# Shaping an antibody interface against an ACT domain-containing protein

The target is an ACT domain-containing protein from Siphonobacter, possibly just one domain of it.

Target sequence: MNQSILRIQVIGNASQKLVFNVLNAINRRKGNRVRQMDFAYRDKSQRGFLNVELHEPEHVLIRRISAVEGVVRVNSVAAF

Starting antibody Fv: VH: EVKLEESGGGLVQPGGSMKLSCAASGFNLDNLFRDWVRQSPEKGLEWVAEILSSRYKYATNYAESVKGRFTISRDDSRSVVYLQMNNLKPEDTGIYYCTGKSGSYWGQGTTLTVSS VL: DIVLTQSPASLAVSLGQRATISCRASESDDDDEEIDINWFQQKAGQPPKFLIYANGELRSGVPARFSGSGSGTDFSLIIHPVEEDDTAVYFCQQVGDYPWTFGGGTKLEIK

Predicted starting complex, target first:
Amino acid sequence: MNQSILRIQVIGNASQKLVFNVLNAINRRKGNRVRQMDFAYRDKSQRGFLNVELHEPEHVLIRRISAVEGVVRVNSVAAF
Amino acid sequence: EVKLEESGGGLVQPGGSMKLSCAASGFNLDNLFRDWVRQSPEKGLEWVAEILSSRYKYATNYAESVKGRFTISRDDSRSVVYLQMNNLKPEDTGIYYCTGKSGSYWGQGTTLTVSS
Amino acid sequence: DIVLTQSPASLAVSLGQRATISCRASESDDDDEEIDINWFQQKAGQPPKFLIYANGELRSGVPARFSGSGSGTDFSLIIHPVEEDDTAVYFCQQVGDYPWTFGGGTKLEIK
């Protein structure tokens, strides 16, 4: 596959809306599509990843997710 | 607690140069994109420059008004972001803020005055 | 460049009333996407404070009397009820495309 699938790793606080707000940030660009996600809630934090079919520059999305309330760290890695 | 502290501002003649520094403490910001934003009475807030993290090879972006004259850089081992400013013009006068995490963190600013 | 035009440039509002600050973008994304607008508050002698992202999502610690709305190219910051502590300059910023442009600012005074 040569679609831009990007794995986005997220570490955030315990906010119950964290994952919803990250998904909303991704979906604000039409064409972005979450293919897979997995998050674990432990103690005072949430940690996980989203595999995203991306239709915008990767760093623009990372900047947008970084602004989400409760996100502590966001990184991208190649999903392949 | 994240703290950003700019330094290096002052009075400079048109055509001169100045280098600003932004020291970060309280949290590791190496994975964050960093920006300089300036403010003047005439223009309000104006984004100046962005430097990405090491994952993105420290790529840079600049406002058109400063391209070729300003250089943003970072030294993650010292937790500092820099702005080298050359060929300064009166319209570069303002308060310069460094930021991180898409505007979640701001320093208190350092003032640059470019005047004859 | 996406130019953001704020109006009014200055606004005087009575305590407890509603303040509405407009931010209009010079263009929108042609594929029906909204422009992402952030809002910042700046009190005298301080750096800007991040209030709202994604056109309407409040940052932590921002009182519920602040709200954001809008779509397409027309966006608003609404403060209701206005309190003394709201005296500040308010800026919108678009974060969809380089350069990350700001609006010209709206000064809010409590009369």

The site centres on a target helix bearing His59, Ile62 and Arg63, flanked by a strand around Val72 and the basic stretch Arg28, Arg29 and Lys30. Antibody residues are always marked heavy or light, and unmarked residues are the target's. Numbering runs sequentially along each chain. All structures and outcomes here come from computation, and none has been measured in an experiment.

## 1. Heavy L32Y, heavy Y56F and light E33N

The candidate with heavy L32Y, heavy Y56F and light E33N comes out ahead of the start in the prediction. Heavy Leu32 only grazes Ser66, whereas tyrosine hydrogen-bonds to the Val72 backbone. Heavy Phe56 gives up hydrogen bonds to Glu58 and Ser76 but lies against Glu58 and His59, and light Asn33 keeps the glutamate's contacts. No single edit can be credited, and all three carry forward.

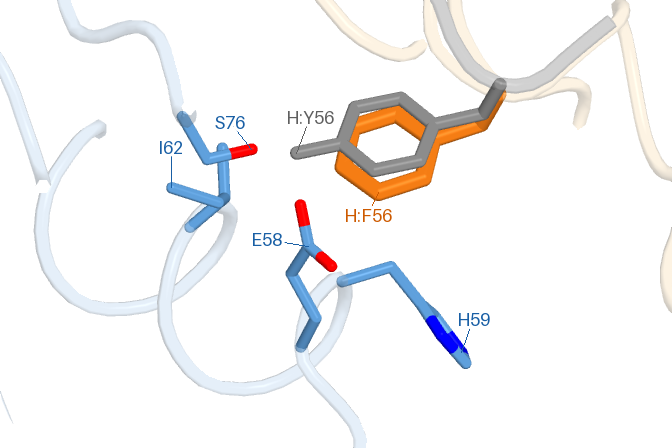
Heavy Y56F, with the old side chain gray, the new one orange, and target Glu58, His59, Ile62 and Ser76 blue. In every panel, a dashed line is a polar contact in that particular model; some don't hold up in repeat predictions, and the text doesn't count them.

## 2. Heavy L52E

Heavy L52E is expected to give a much weaker binder than the best design so far. Heavy Leu52 rests against His59, and with glutamate there the complex cannot be modelled reliably. A charge probably suits this packing role poorly.

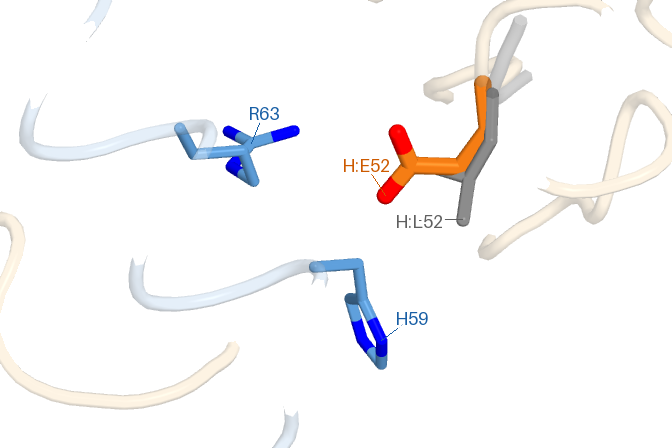
Heavy L52E beside target His59 and Arg63.

## 3. Heavy E50Y, heavy R55Y and light N55F

Together, heavy E50Y, heavy R55Y and light N55F fall far behind in the prediction. Heavy Tyr55 hydrogen-bonds to Glu58 and Ser76, and light Phe55 gains packing around Asn24, but heavy Tyr50 loses the glutamate's salt bridge to Arg63. That charge pair may matter more than the added surface, though the edits are not separated.

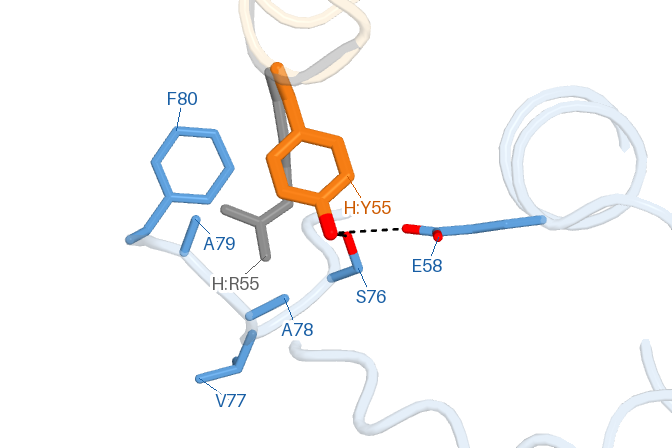
Heavy R55Y with target Glu58 and Ser76 through Phe80.

## 4. Heavy L52F, light N33T and light R59F

A much weaker binder is expected from heavy L52F, light N33T and light R59F. No dependable arrangement emerges, so only the old contacts offer clues. Phenylalanine may crowd the place where heavy Leu52 meets His59, and it cannot reproduce light Arg59's salt bridge to Glu69.

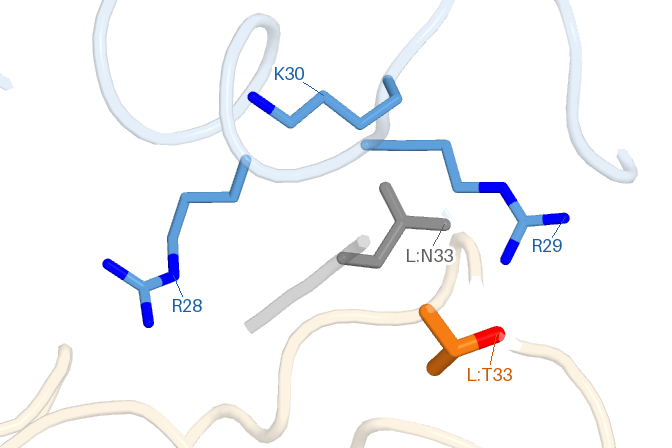
Light N33T laid onto the earlier design's pose, near target Arg28, Arg29 and Lys30.

## 5. Light N33E and light E57Q

With light N33E and light E57Q, the candidate comes out behind in the prediction. Restoring light Glu33 leaves its contacts with Arg29 and Lys30 unchanged. Light Gln57 loses a salt bridge to Lys17 and only brushes Asn21. That is the visible loss, but either edit could be responsible.

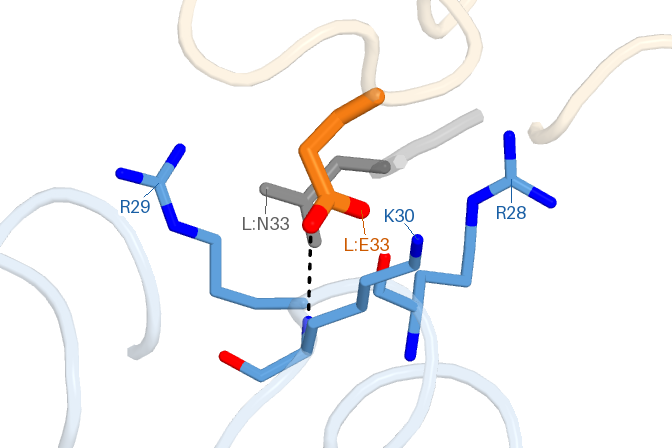
Light N33E beside target Arg28, Arg29 and Lys30.

## 6. Heavy L52V and light S60E

The prediction puts heavy L52V with light S60E far behind. The antibody finds no convincing placement. Valine may be too short to reach His59 as leucine does, and a glutamate replacing light Ser60, which sits against Glu69, could bring like charges together.

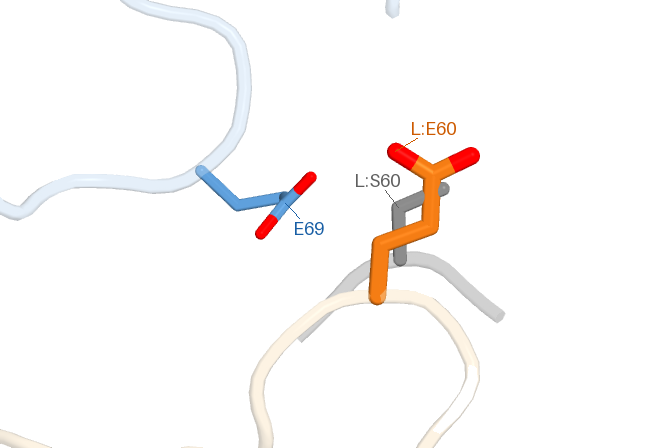
Light S60E next to target Glu69.

## 7. Heavy F33H and heavy R55G

Combining heavy F33H and heavy R55G is expected to weaken binding greatly. Heavy Phe33 covers His59, Ile62 and Arg63, while the smaller, more polar histidine keeps only Ile62. Heavy Gly55 loses the arginine's hydrogen bonds to Ser76, and heavy Leu52 and heavy Phe56 both slip off His59. Either edit may contribute to this loosening.

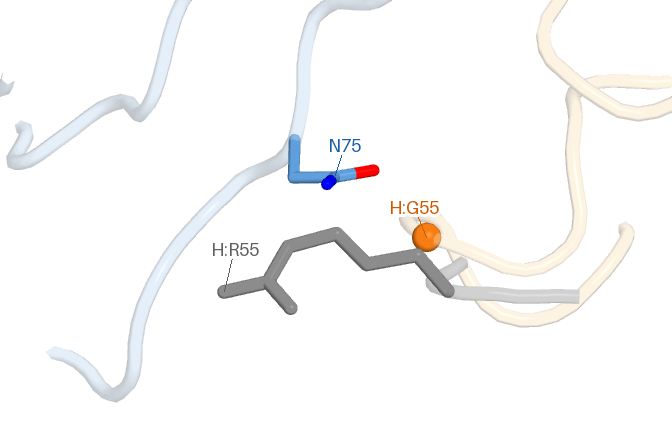
Heavy R55G near target Asn75, with the old binder laid onto the new pose.

## 8. Heavy N31E, heavy F56R and light R59W

Heavy N31E, heavy F56R and light R59W leave the candidate far behind in the prediction. Its geometry is too uncertain to read. Plausible costs include placing a charge where heavy Phe56 meets His59 and removing light Arg59's pairing with Glu69.

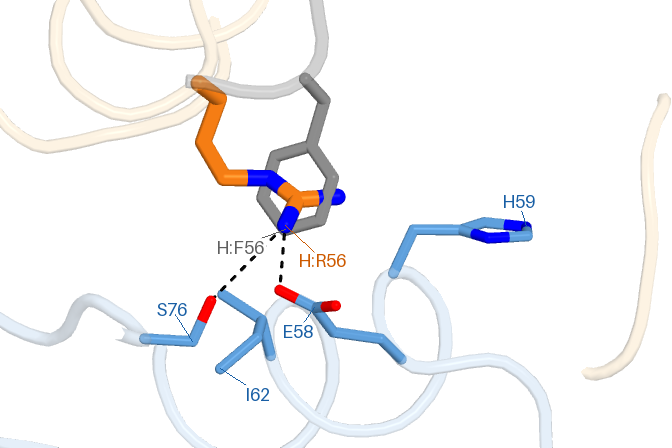
Heavy F56R among target Glu58, His59, Ile62 and Ser76.

## 9. Light D32Y

Light D32Y is expected to make a stronger binder. The aspartate lies against Lys30, whereas tyrosine packs along Arg28 and Arg29 and hydrogen-bonds to Glu56. Nearby, the backbones of light Asp30 and light Asp31 gain hydrogen bonds to the target, although salt bridges from light Asp29 and light Asp36 disappear. Aromatic rings pack well against arginine, which may explain why tyrosine beats an acid even beside a basic patch. The edit is kept.

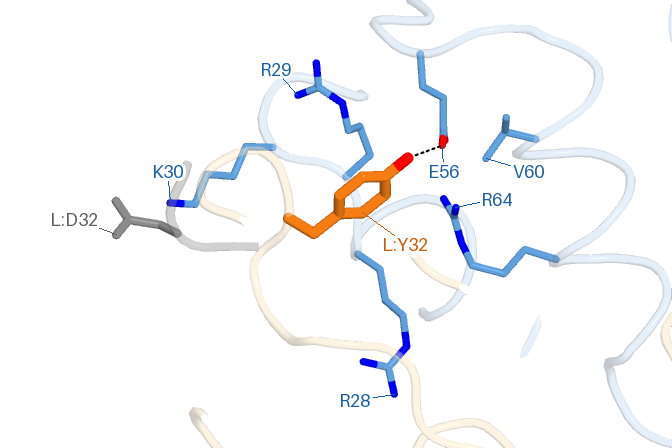
Light D32Y near target Arg28, Arg29, Lys30 and Glu56, with the old binder laid onto the new pose.

## 10. Heavy L52S

Heavy L52S lands far behind the best design so far in the prediction. Serine fails to keep the leucine's contact with His59, and heavy Phe33 loses its packing against Ile62. Leucine's size and nonpolar shape both seem to matter, although phenylalanine and valine appear here only alongside other edits.

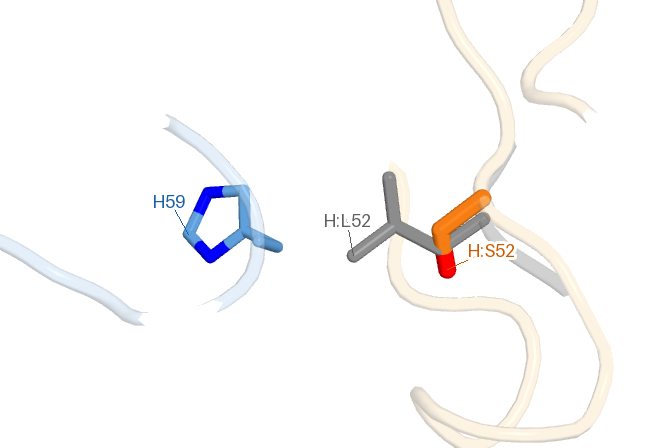
Heavy L52S beside target His59.

## 11. Heavy R34M

With heavy R34M, the prediction is essentially level. Neither side chain holds a lasting contact with the target, which fits the lack of effect. The edit is not kept.

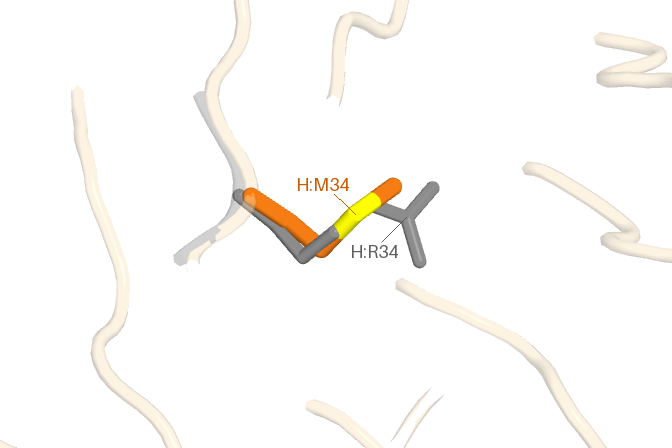
Heavy R34M, with no target residue close enough to draw.

## 12. Light I35L and light E57K

Light I35L and light E57K move the candidate ahead in the prediction. Light Ile35 scarcely reaches Arg28, but the leucine's backbone hydrogen-bonds to it. Light Lys57 trades the salt bridge with Lys17 for a hydrogen bond to Asn21 and added packing on Asn24. A long side chain tipped with a hydrogen-bond donor plausibly suits these amides, though the gain belongs to the pair. Both carry forward.

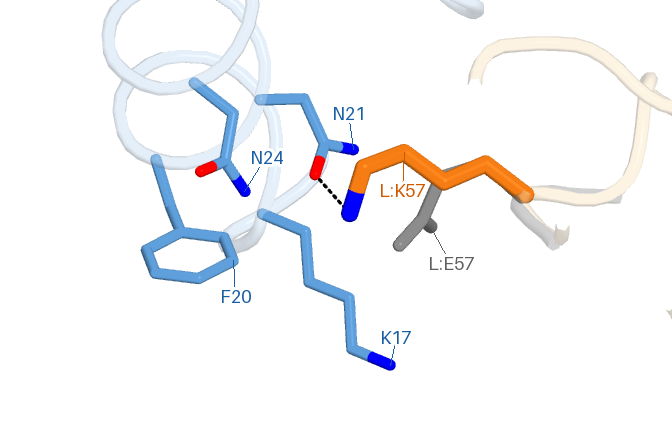
Light E57K with target Lys17, Phe20, Asn21 and Asn24.

## 13. Light D97E and light P99T

The candidate carrying light D97E and light P99T is expected to be a weaker binder. Light Glu97 newly reaches Pro57 and Val60, while light Thr99, like the proline, has no stable contact. Elsewhere, heavy Asp35 loses its salt bridge to Arg63 and light Tyr98 its hydrogen bond to His59, suggesting a shifted loop.

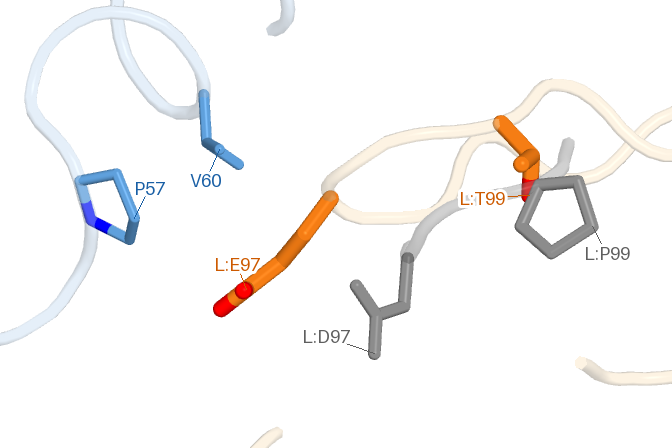
Light D97E and light P99T near target Pro57 and Val60.

## 14. Light D97E

Alone, light D97E leaves predicted binding about the same. Neither acid engages the target consistently, and the edit is dropped. The previous loss therefore points to light P99T or the combination, perhaps because proline holds the loop in shape.

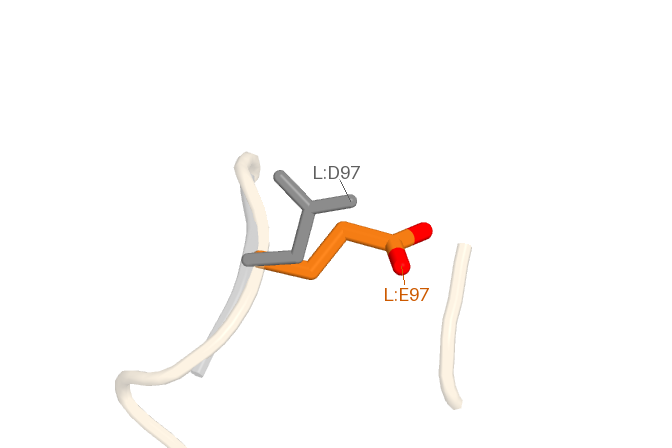
Light D97E, with no target residue within drawing range.

## 15. Heavy F33W

Heavy F33W comes out far behind in the prediction. Tryptophan keeps the packing on Ile62 and Arg63 but loses His59, which histidine at this position also misses. Phenylalanine apparently fits this helix best, although the contacts alone hardly explain so large a drop.

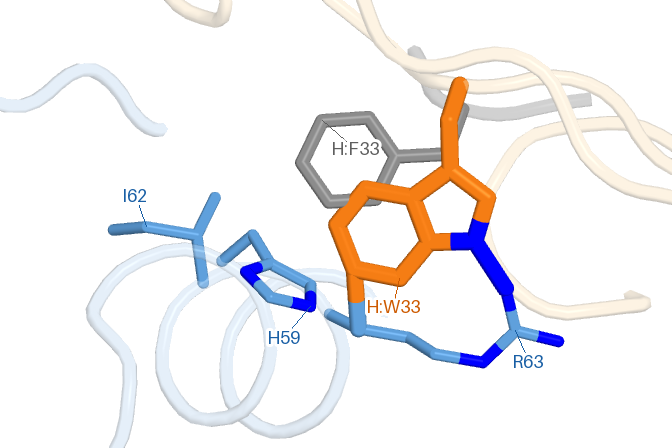
Heavy F33W against target His59, Ile62 and Arg63.

## 16. Light Y32G, light D97E and light Y98D

Light Y32G, light D97E and light Y98D are expected to yield a much weaker binder. Glycine removes the tyrosine's contacts with Arg28, Arg29 and Glu56. Light Asp98 exchanges a hydrogen bond to His59 for a salt bridge to Arg63, but heavy Asp35 loses its own. Since light D97E alone changes little, the lost tyrosines are the likelier causes.

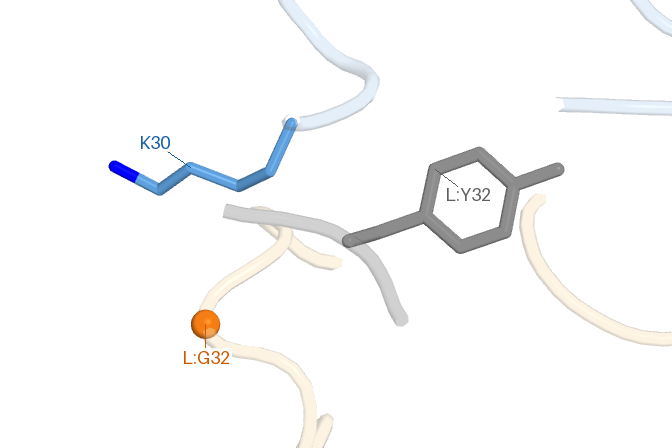
Light Y32G near target Lys30, with the old binder laid onto the new pose.

## What the target wants from a binder

The best design overall is candidate 12, carrying heavy L32Y and Y56F with light D32Y, E33N, I35L and E57K. It comes out far ahead of the start in the prediction, with a confidently modelled interface.

Final sequence: VH: EVKLEESGGGLVQPGGSMKLSCAASGFNLDNYFRDWVRQSPEKGLEWVAEILSSRFKYATNYAESVKGRFTISRDDSRSVVYLQMNNLKPEDTGIYYCTGKSGSYWGQGTTLTVSS VL: DIVLTQSPASLAVSLGQRATISCRASESDDDYNELDINWFQQKAGQPPKFLIYANGKLRSGVPARFSGSGSGTDFSLIIHPVEEDDTAVYFCQQVGDYPWTFGGGTKLEIK

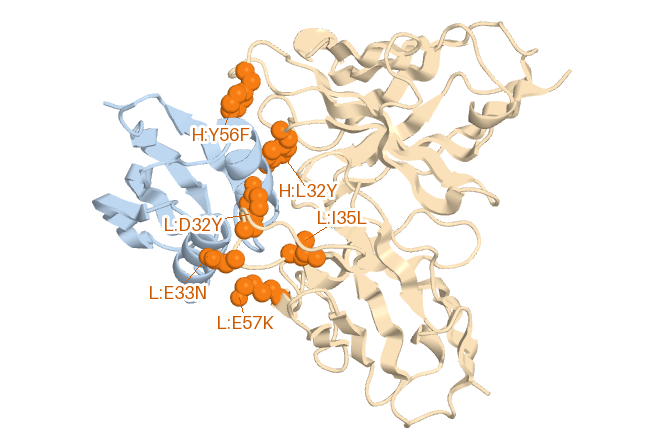
The final complex, with the target pale blue, the binder pale orange and side chains that differ from the start as orange spheres.

At the central helix, the predictions favor closely fitted nonpolar side chains, especially heavy Phe33 and heavy Leu52 against His59. The better designs also keep the acids heavy Asp35 and heavy Glu50 paired with Arg63, light Tyr98 hydrogen-bonded to His59, and light Arg59 opposite Glu69.

At the edges, they favor an aromatic light Tyr32 along Arg28 and Arg29. Hydrogen-bond donors at heavy Tyr32 and light Lys57 also appear useful, though each is supported only in combination.

The predictions argue against making heavy Leu52 polar or resizing heavy Phe33 and, less directly, against replacing light Pro99 or taking acidic partners away from Arg63. In these candidates, new contacts elsewhere do not make up for disturbing that central patch.